Single and paired swaps in a nanobody against ribosomal protein uL29

The target is the large ribosomal subunit protein uL29 from Ignavibacteria, in a sequence that may be one domain of it.

Target sequence: MKMKEIKELTTEELKTALVENYEALTNLKFRNALKQEANPASIRNTRKTIARLLTVQKEREIKTQNN

Starting nanobody, numbered sequentially along the chain: DVQLQESGGGLVQAGGSLRLSCAASGSLSDFIAVGWWRQAPGKEREFVARIFRSGKTFLADSVKGRFTISIDSAENTLALQMNRLKPEDTAVYYCFASDDDEYWGQGTQVTVSS

Backbone model:
């Protein structure tokens, strides 16, 4: 998922997308360890997606704590 | 390379129904999320509906209660059931799929006449 799509997610969708991407990453790592044709680029890109999701989640948490 | 192909668009009277379908060259279950966006003339693309691999669905407020998103695993197709259509639903509807990248169909025209 790219940053443009992530920024348009609701907070509930963001939480769901995080869970789904963590599960995908775990499955990719497991398949890679078993040499079942997991693409190392897919692992890296899934980690990037998780990082983007966490960034947007943190930005929203900061805004909800208004000074 | 993932290819997405929409079908089922057309002209319908207000209050009517249409069902859009999206066929994918790969298994839809391999994506994190699949869904629909639309673009009316002179406007930016807007989100319509998304379904995650877990089966959780999300719809835009403007279509809640009228549209339903689903996956037919046996036919490997994504569907959008559109009921109680309004003229403001007139747009090109795009199928999308997302994993570590994003994939878009070419779009299908939906026109709702009053």
């Amino acid at each position: 998922m790219k940053m443009k799509e992530i920024k348009e997610l609701t907070t509930e969708e963001l939480k769901t997308a995080l869970v789904e991407n963590y599960e995908a990453l775990t499955n990719l790592k497991f398949r890679n360890a078993l040499k079942q044709e997991a693409n190392p680029a897919s692992i890296r890109n899934t980690r990037k997606t998780i990082a983007r999701l966490l960034t947007v989640q943190k930005e929203r948490e900061i805004k909800t704590q208004n000074n | 390379d993932v290819q997405l192909q929409e079908s089922g668009g057309g002209l319908v009277q207000a209050g009517g129904s249409l069902r859009l379908s999206c066929a994918a060259s790969g298994s839809l279950s391999d994506f994190i999320a699949v869904g629909w966006w639309r673009q009316a003339p002179g406007k930016e693309r807007e989100f319509v509906a998304r379904i995650f691999r877990s089966g959780k669905t999300f719809l835009a407020d403007s279509v809640k209660g009228r549209f339903t998103i689903s996956i037919d695993s046996a036919e490997n197709t994504l569907a959008l059931q559109m009921n109680r259509l309004k003229p403001e639903d007139t747009a090109v509807y795009y199928c999308f799929a997302s994993d570590d990248d994003e994939y878009w169909g070419q779009g299908t025209q939906v026109t709702v006449s009053s």

Every structure and every effect on binding described here was computed from models, and none of it has been tested at the bench.

1. The first mutant carried two swaps in CDR3 of the starting nanobody, which served as the first reference: D to I at position 99 and D to Y at position 100. The binder was predicted to be looser than the reference, so both swaps were dropped. In the reference, the backbone of D99 hydrogen-bonded to the backbone of the target's M1, while the side chain of D100 hydrogen-bonded to the target's N45 and lay against it. Neither new residue had a reliably modelled contact. Losing the polar partner for N45 may have contributed, but the pair cannot be separated.

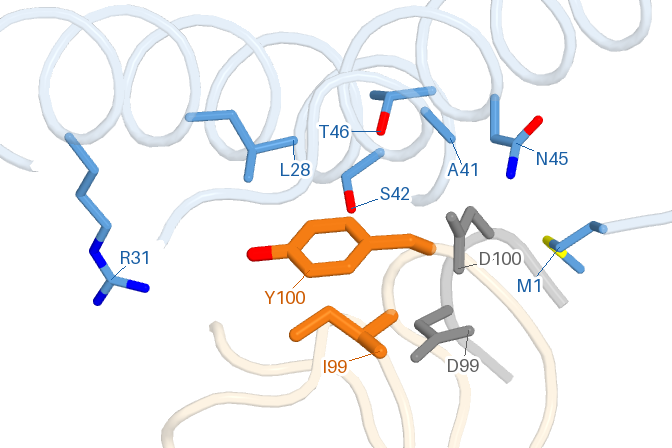
Close-up of D99I and D100Y, with the old side chains in gray, the new ones in orange and target residues including M1, S42 and N45 in blue. The close-ups each come from a single predicted structure, whose polar contacts are dashed; some don't hold up in repeat predictions, and the text doesn't count them.

2. The next mutant had one swap in CDR2, F to L at position 52. The predicted verdict on binding was worsened, and F52 stayed. In the reference, the ring of F52 rested on T16, A17 and E20, which lie along a helix of the target. No dependable placement emerged for L52, so its contacts there are unknown. Leucine is greasy but has no aromatic ring, and a likely reason for the loss is that it covers this stretch of helix less well than a flat ring does.

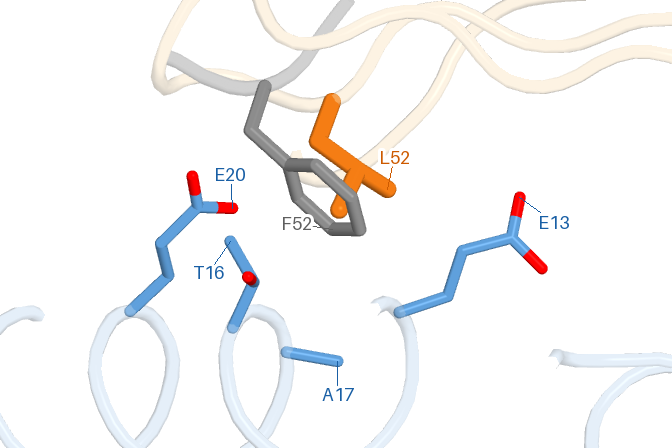
Close-up of F52L beside target residues E13, T16, A17 and E20.

3. This mutant carried S to G at position 54, also in CDR2. The S54G form was predicted to grip the target about as tightly as the reference, which was left unchanged. S54 met the target's E20 in two ways, through a backbone hydrogen bond and through its side-chain hydroxyl. Glycine has no side chain, so the second bond went, but the backbone bond remained in the model. That surviving bond probably does most of the useful work here, with the hydroxyl adding little.

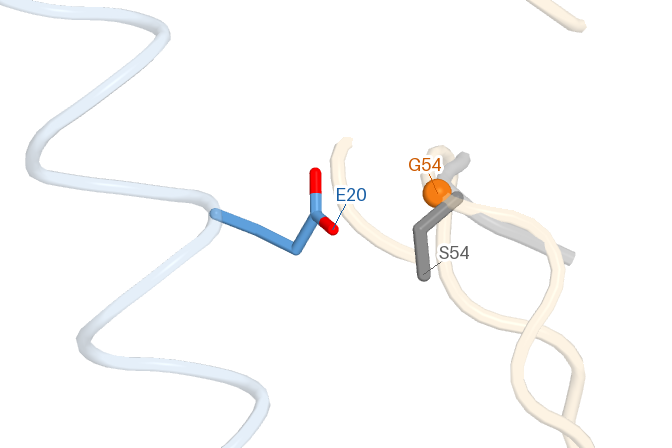
Close-up of S54G beside target residue E20.

4. Position 52 was changed again, this time F to I. With this swap introduced, binding to the target was expected to weaken, and the reference kept its phenylalanine. The side chain at stake was the same ring lying over the target's T16, A17 and E20, and I52 could not be placed there with confidence. Isoleucine is about as hydrophobic as leucine and likewise lacks a ring. That both fell short of phenylalanine suggests that greasiness alone is not enough at this spot, and that aromatic surface matters.

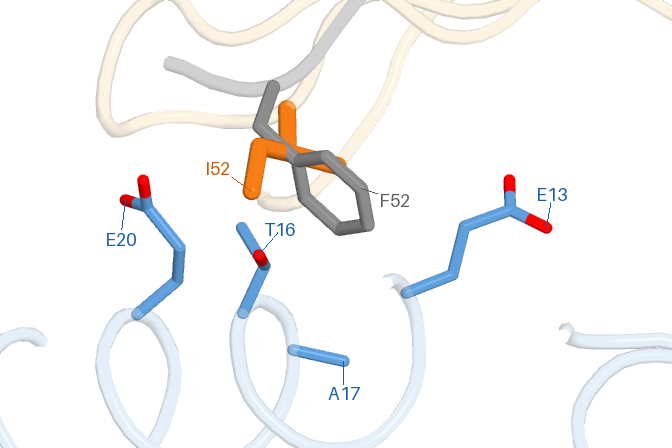
Close-up of F52I, laid onto the earlier design's pose, beside target residues E13, T16, A17 and E20.

5. The swap here was F to H at position 58, near the end of CDR2. The binder came out as likely looser than the reference, and F58 was retained. In the reference, F58 sat against E12, E13 and T16 of the target, its ring lying over the aliphatic parts of a helix rich in acid. The model gave no trustworthy contacts for H58. Histidine is also aromatic, but it is smaller and more polar, so it probably buries less hydrophobic surface against those residues.

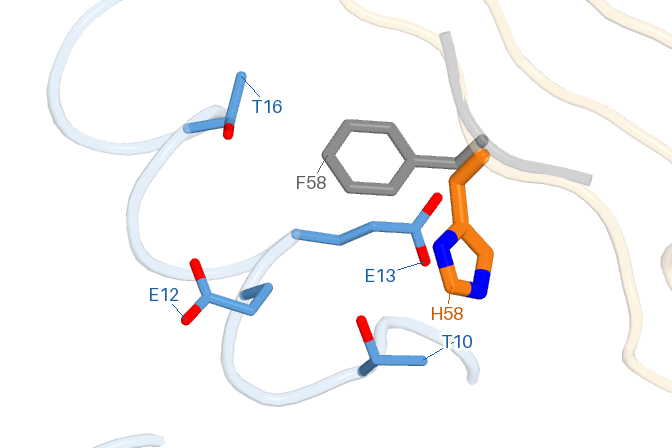
Close-up of F58H beside target residues T10, E12, E13 and T16.

6. This mutant returned to position 52 with F to W. The predicted verdict on binding was improved, and by a large margin, so W52 became part of the new reference. The phenylalanine had covered T16, A17 and E20 of the target. The tryptophan kept all three, reached further to M1 and E13, and added a hydrogen bond to E13. A larger aromatic surface that also carries a polar N–H group plausibly suits this helix, where small and hydrophobic positions alternate with glutamates.

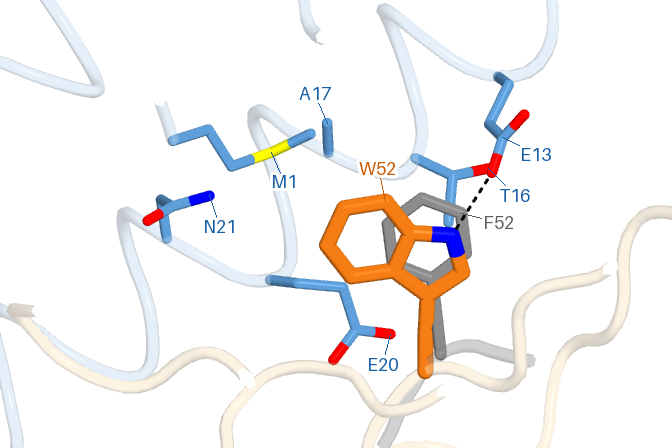
Close-up of F52W beside target residues M1, E13, T16, A17, E20 and N21.

7. Starting from the new reference, this mutant had W to S at position 52. The W52S form was predicted to grip the target far less tightly, and the tryptophan stayed. W52 had been spread over M1, E13, T16, A17 and E20 of the target, with a hydrogen bond to E13. Serine had no confidently modelled contact with any of them. It is small and polar, so the likeliest explanation is the loss of the broad aromatic surface, which a lone hydroxyl cannot replace.

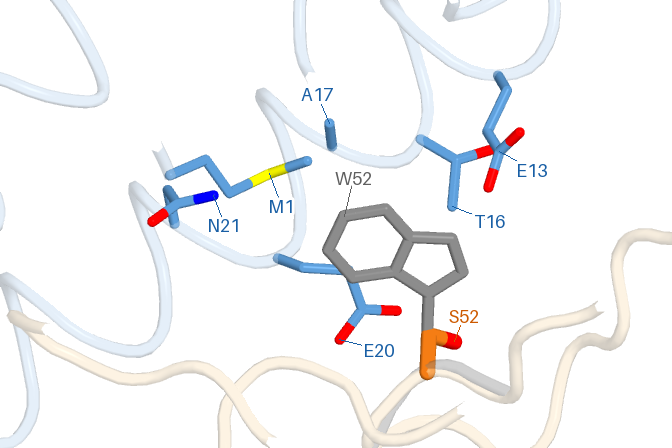
Close-up of W52S, laid onto the earlier design's pose, beside target residues M1, E13, T16, A17 and E20.

8. Here the swap was F to W at position 58. With it in place, binding to the target was expected to weaken, and F58 was kept. The phenylalanine touched E12, E13 and T16 of the target. The tryptophan still lay against the two glutamates but lost T16, and the binder's neighbouring K56 lost its own contact with T16 as well. The larger ring system was probably too bulky for this spot, in contrast to position 52, where the same residue had been favored.

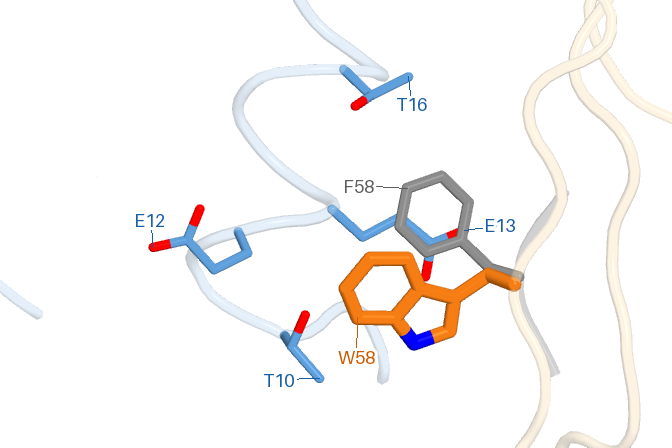
Close-up of F58W beside target residues T10, E12, E13 and T16.

9. This mutant carried R to E at position 50, at the start of CDR2. The binder was predicted to be much looser than the reference, and the arginine was restored. R50 had formed a salt bridge with the target's E13 and rested against the same residue. E50 had no reliable contacts in the model. The swap turns a positive charge into a negative one opposite an acidic residue, so attraction would be expected to give way to repulsion, which is a sufficient reason for so large a loss.

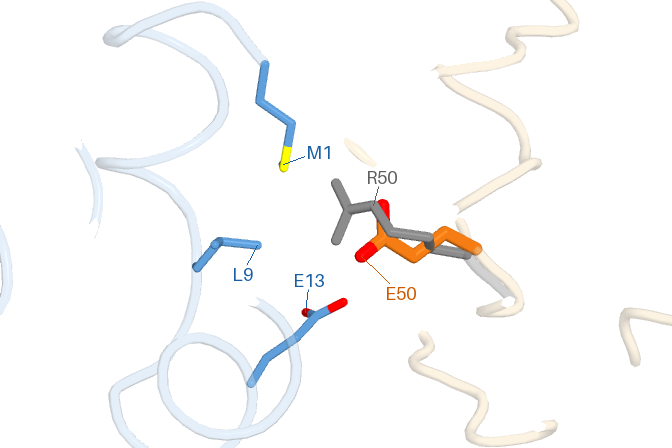
Close-up of R50E, laid onto the earlier design's pose, beside target residues M1, L9 and E13.

10. Two swaps came together in this mutant: W to E at position 52 in CDR2 and F to Y at position 96 in CDR3. The predicted verdict on binding was badly worsened, and neither was carried forward. W52 made the broad contact with M1, E13, T16, A17 and E20 of the target, whereas F96 only grazed E5. No convincing contacts were modelled for either replacement. An added negative charge near E13 and E20 is a plausible cause, though the share owed to F96Y cannot be isolated.

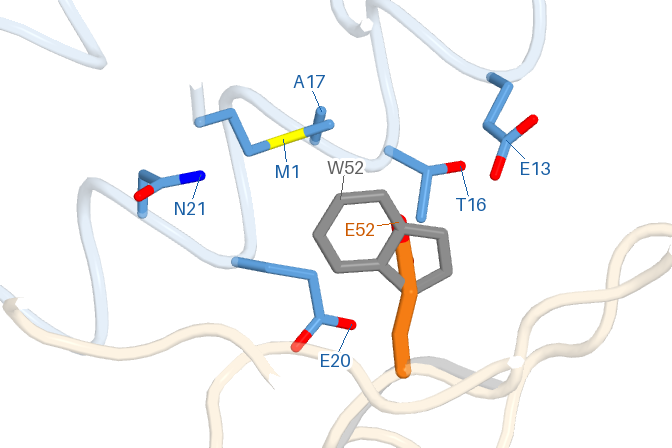
Close-up of W52E, laid onto the earlier design's pose, beside target residues M1, E13, T16, A17 and E20.

11. The swap was F to P at position 58. The F58P form was predicted to grip the target far less tightly, so the reference did not change. F58 had been covering E12, E13 and T16 of the target, and the model offered no firm contacts for the proline. Proline lacks an aromatic ring and also restricts the backbone, so it may have cost the loop its shape as well as its hydrophobic contact. The contacts alone cannot tell those two effects apart.

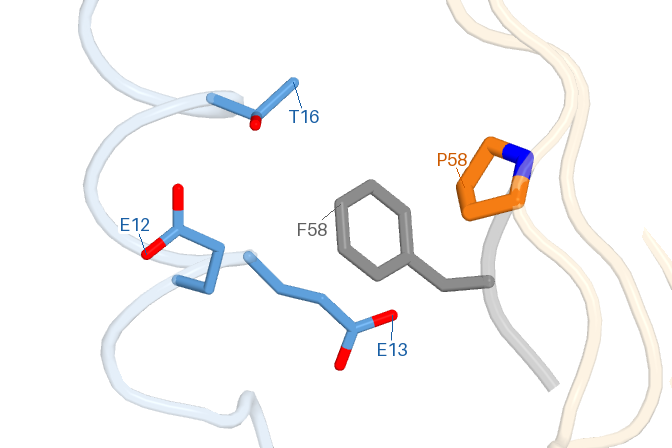
Close-up of F58P beside target residues E12, E13 and T16.

12. This mutant had R to K at position 50. With the swap introduced, binding was expected to weaken, though less drastically than with glutamate there, and R50 stayed. The arginine both paired with the target's E13 in a salt bridge and lay against it. Lysine preserved the positive charge and the salt bridge but lost the packing. Charge therefore seems necessary here without being sufficient, and arginine's larger, flat head group probably supplies the rest.

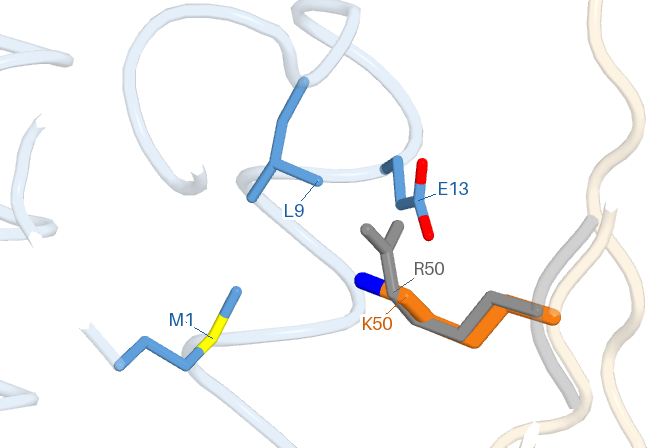
Close-up of R50K beside target residues M1, L9 and E13.

13. In CDR1, I was changed to N at position 32. The binder came out as likely on par with the reference, and the isoleucine was kept. I32 had rested on the target's E20 and N21, while N32 made only faint contact with E20, N21 and A24. Elsewhere, the binder's E44 gained a salt bridge with the target's K4, and W52 lost its contact with M1. The new salt bridge may have offset the weaker packing, which would explain a level result.

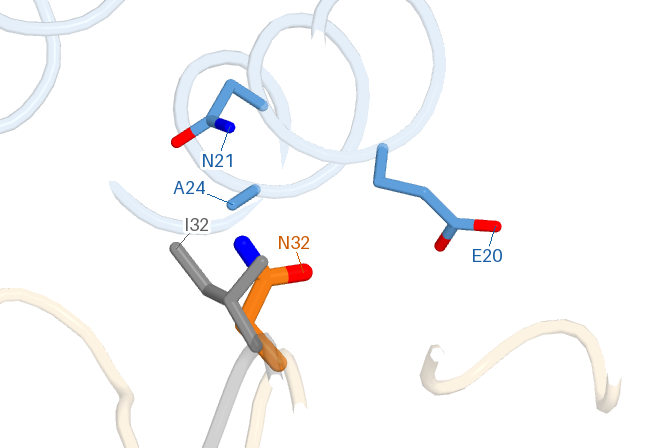
Close-up of I32N beside target residues E20, N21 and A24.

14. This mutant combined F to N at position 58 in CDR2 with E to L at position 102 in CDR3. The predicted verdict on binding was severely worsened, and both swaps were discarded. F58 had covered E12, E13 and T16 of the target. E102 lay against the target's E5 despite their like charges. Neither N58 nor L102 could be placed with confidence. Losing the ring at position 58 probably hurt, as with the other replacements tried there, but the effect of E102L remains unknown.

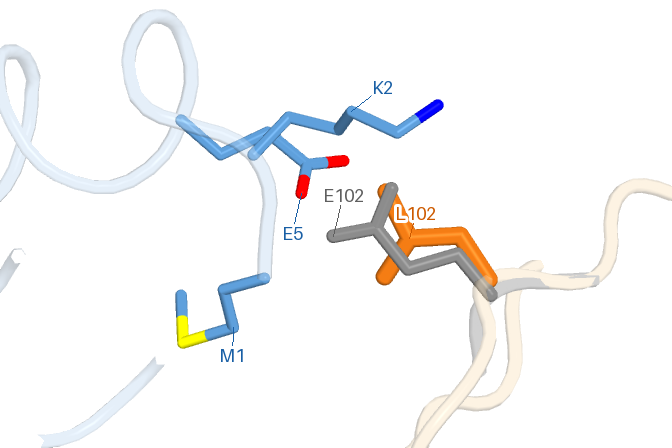
Close-up of E102L, laid onto the earlier design's pose, beside target residues M1, K2 and E5.

15. The swap was R to K at position 53 in CDR2. The R53K form was predicted to grip the target about as tightly as the reference, which stood. R53 made only marginal contact with the target's E20, and K53 did the same. The one other change was that W52 lost its contact with M1. Both residues are positively charged and neither was firmly engaged, so a small difference between them would be expected to matter little.

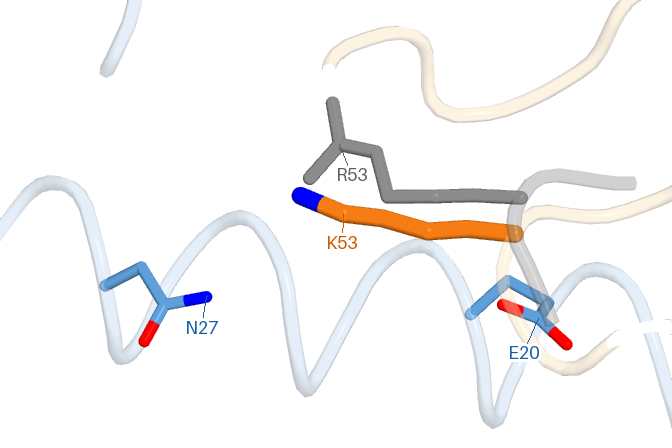
Close-up of R53K beside target residues E20 and N27.

16. In CDR3, S was changed to Y at position 98. With this swap introduced, binding to the target was expected to improve, and Y98 joined the reference. S98 had scarcely met the target's M1. The tyrosine lay against M1 and N21 and hydrogen-bonded to N21 and T49, while W52 gave up its contact with M1. A long aromatic side chain ending in a hydroxyl can offer both hydrophobic surface and a polar group, which probably suits this mixed patch.

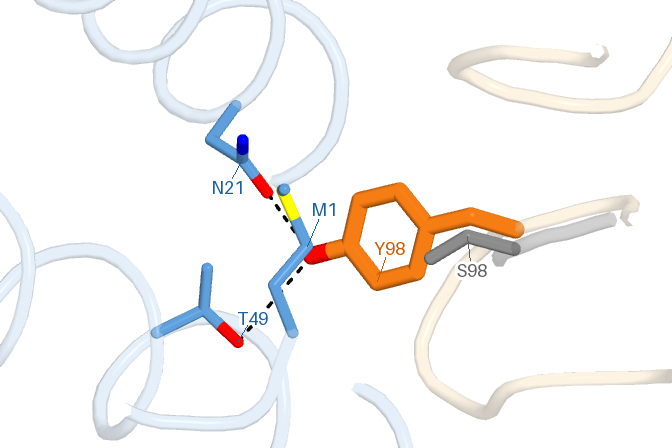
Close-up of S98Y beside target residues M1, N21 and T49.

17. This mutant had E to R at position 102. The binder was predicted to be on par with the reference, and E102 was kept. The glutamate's side chain had hydrogen-bonded to the backbone of the target's K2 while sitting close to the like-charged E5. Arginine lost the bond to K2 but lay against E5 and formed a salt bridge with it. One favorable interaction seems to have been traded for another, which would account for the even result.

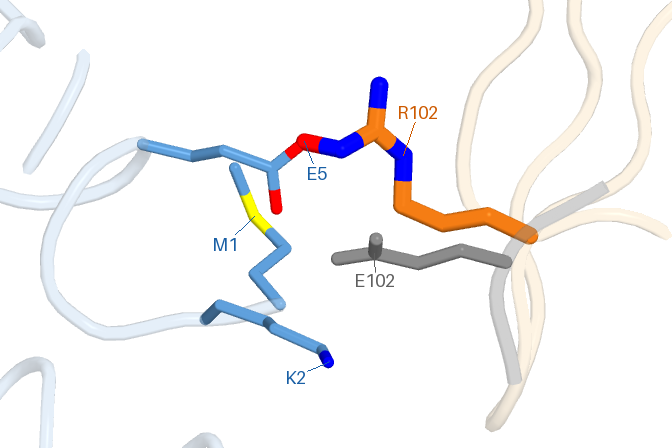
Close-up of E102R beside target residues M1, K2 and E5.

18. Two swaps were made together, I to V at position 32 in CDR1 and D to W at position 100 in CDR3. The predicted verdict on binding was improved, and both entered the reference. V32 kept the contact with the target's E20 but lost A24. D100 had hydrogen-bonded to S42 and lain against it; W100 instead covered N39, A41 and S42. W37 lost its contact with E5, and Y98 its bond to T49. The wider aromatic contact is a plausible source of the gain, though the two swaps were never separated.

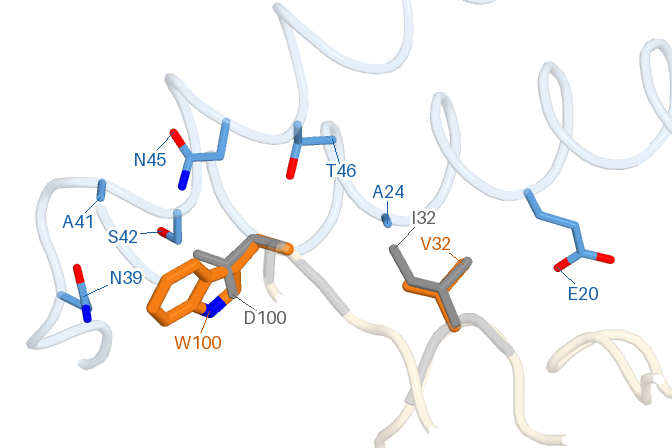
Close-up of I32V and D100W beside target residues including E20, A24, N39, A41 and S42.

19. The last mutant carried S to Y at position 54. The S54Y form was predicted to grip the target far less tightly, and the serine stayed. S54 hydrogen-bonded to the target's E20 through both backbone and side chain. Y54 kept the backbone bond, lay against V19, E20 and E23, and hydrogen-bonded to E23. These contacts look richer, so they do not explain the loss. A strain from tyrosine's bulk is possible, but the model does not show one.

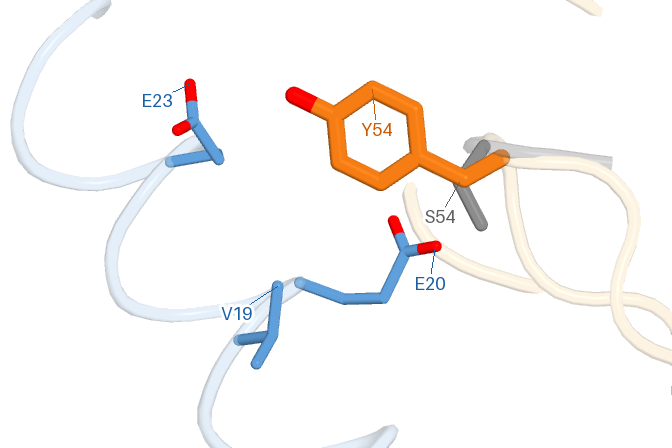
Close-up of S54Y beside target residues V19, E20 and E23.

The best design overall was the mutant of paragraph 18, which combines F52W, S98Y, I32V and D100W and is predicted to bind far better than the starting nanobody.

Final nanobody: DVQLQESGGGLVQAGGSLRLSCAASGSLSDFVAVGWWRQAPGKEREFVARIWRSGKTFLADSVKGRFTISIDSAENTLALQMNRLKPEDTAVYYCFAYDWDEYWGQGTQVTVSS

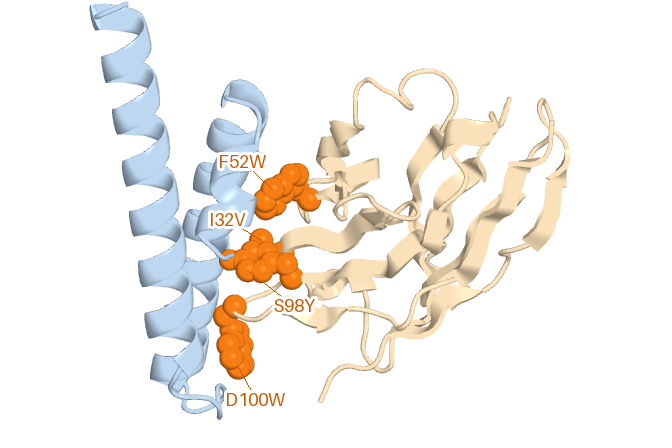
The whole final complex, with the target in pale blue, the binder in pale orange and the side chains that differ from the start as orange spheres.

Taken together, the predictions favor a binder that lays aromatic side chains along this target's helices and meets its glutamates with positive charge or hydrogen bonds. Position 52 carries much of the interface and wants tryptophan: phenylalanine was weaker, leucine and isoleucine weaker still, and serine was very poor, as was glutamate alongside a second swap. Position 50 wants arginine facing E13. Lysine kept the charge but fell short, and a negative residue should be avoided. Position 58 wants phenylalanine, since histidine, tryptophan and proline all lost ground, as did asparagine in a paired mutant.

In CDR3, tyrosine at position 98 is favored for reaching M1 and N21. Tryptophan at position 100 looks promising over N39, A41 and S42, but it was tested only together with V32, and tyrosine there did poorly in a different pair. Position 54 should stay small: serine and glycine were nearly equal, and tyrosine was strongly disfavored. Positions 32, 53 and 102 appear more forgiving, with asparagine, lysine and arginine respectively leaving predicted binding about level, so they offer room for changes made for other reasons.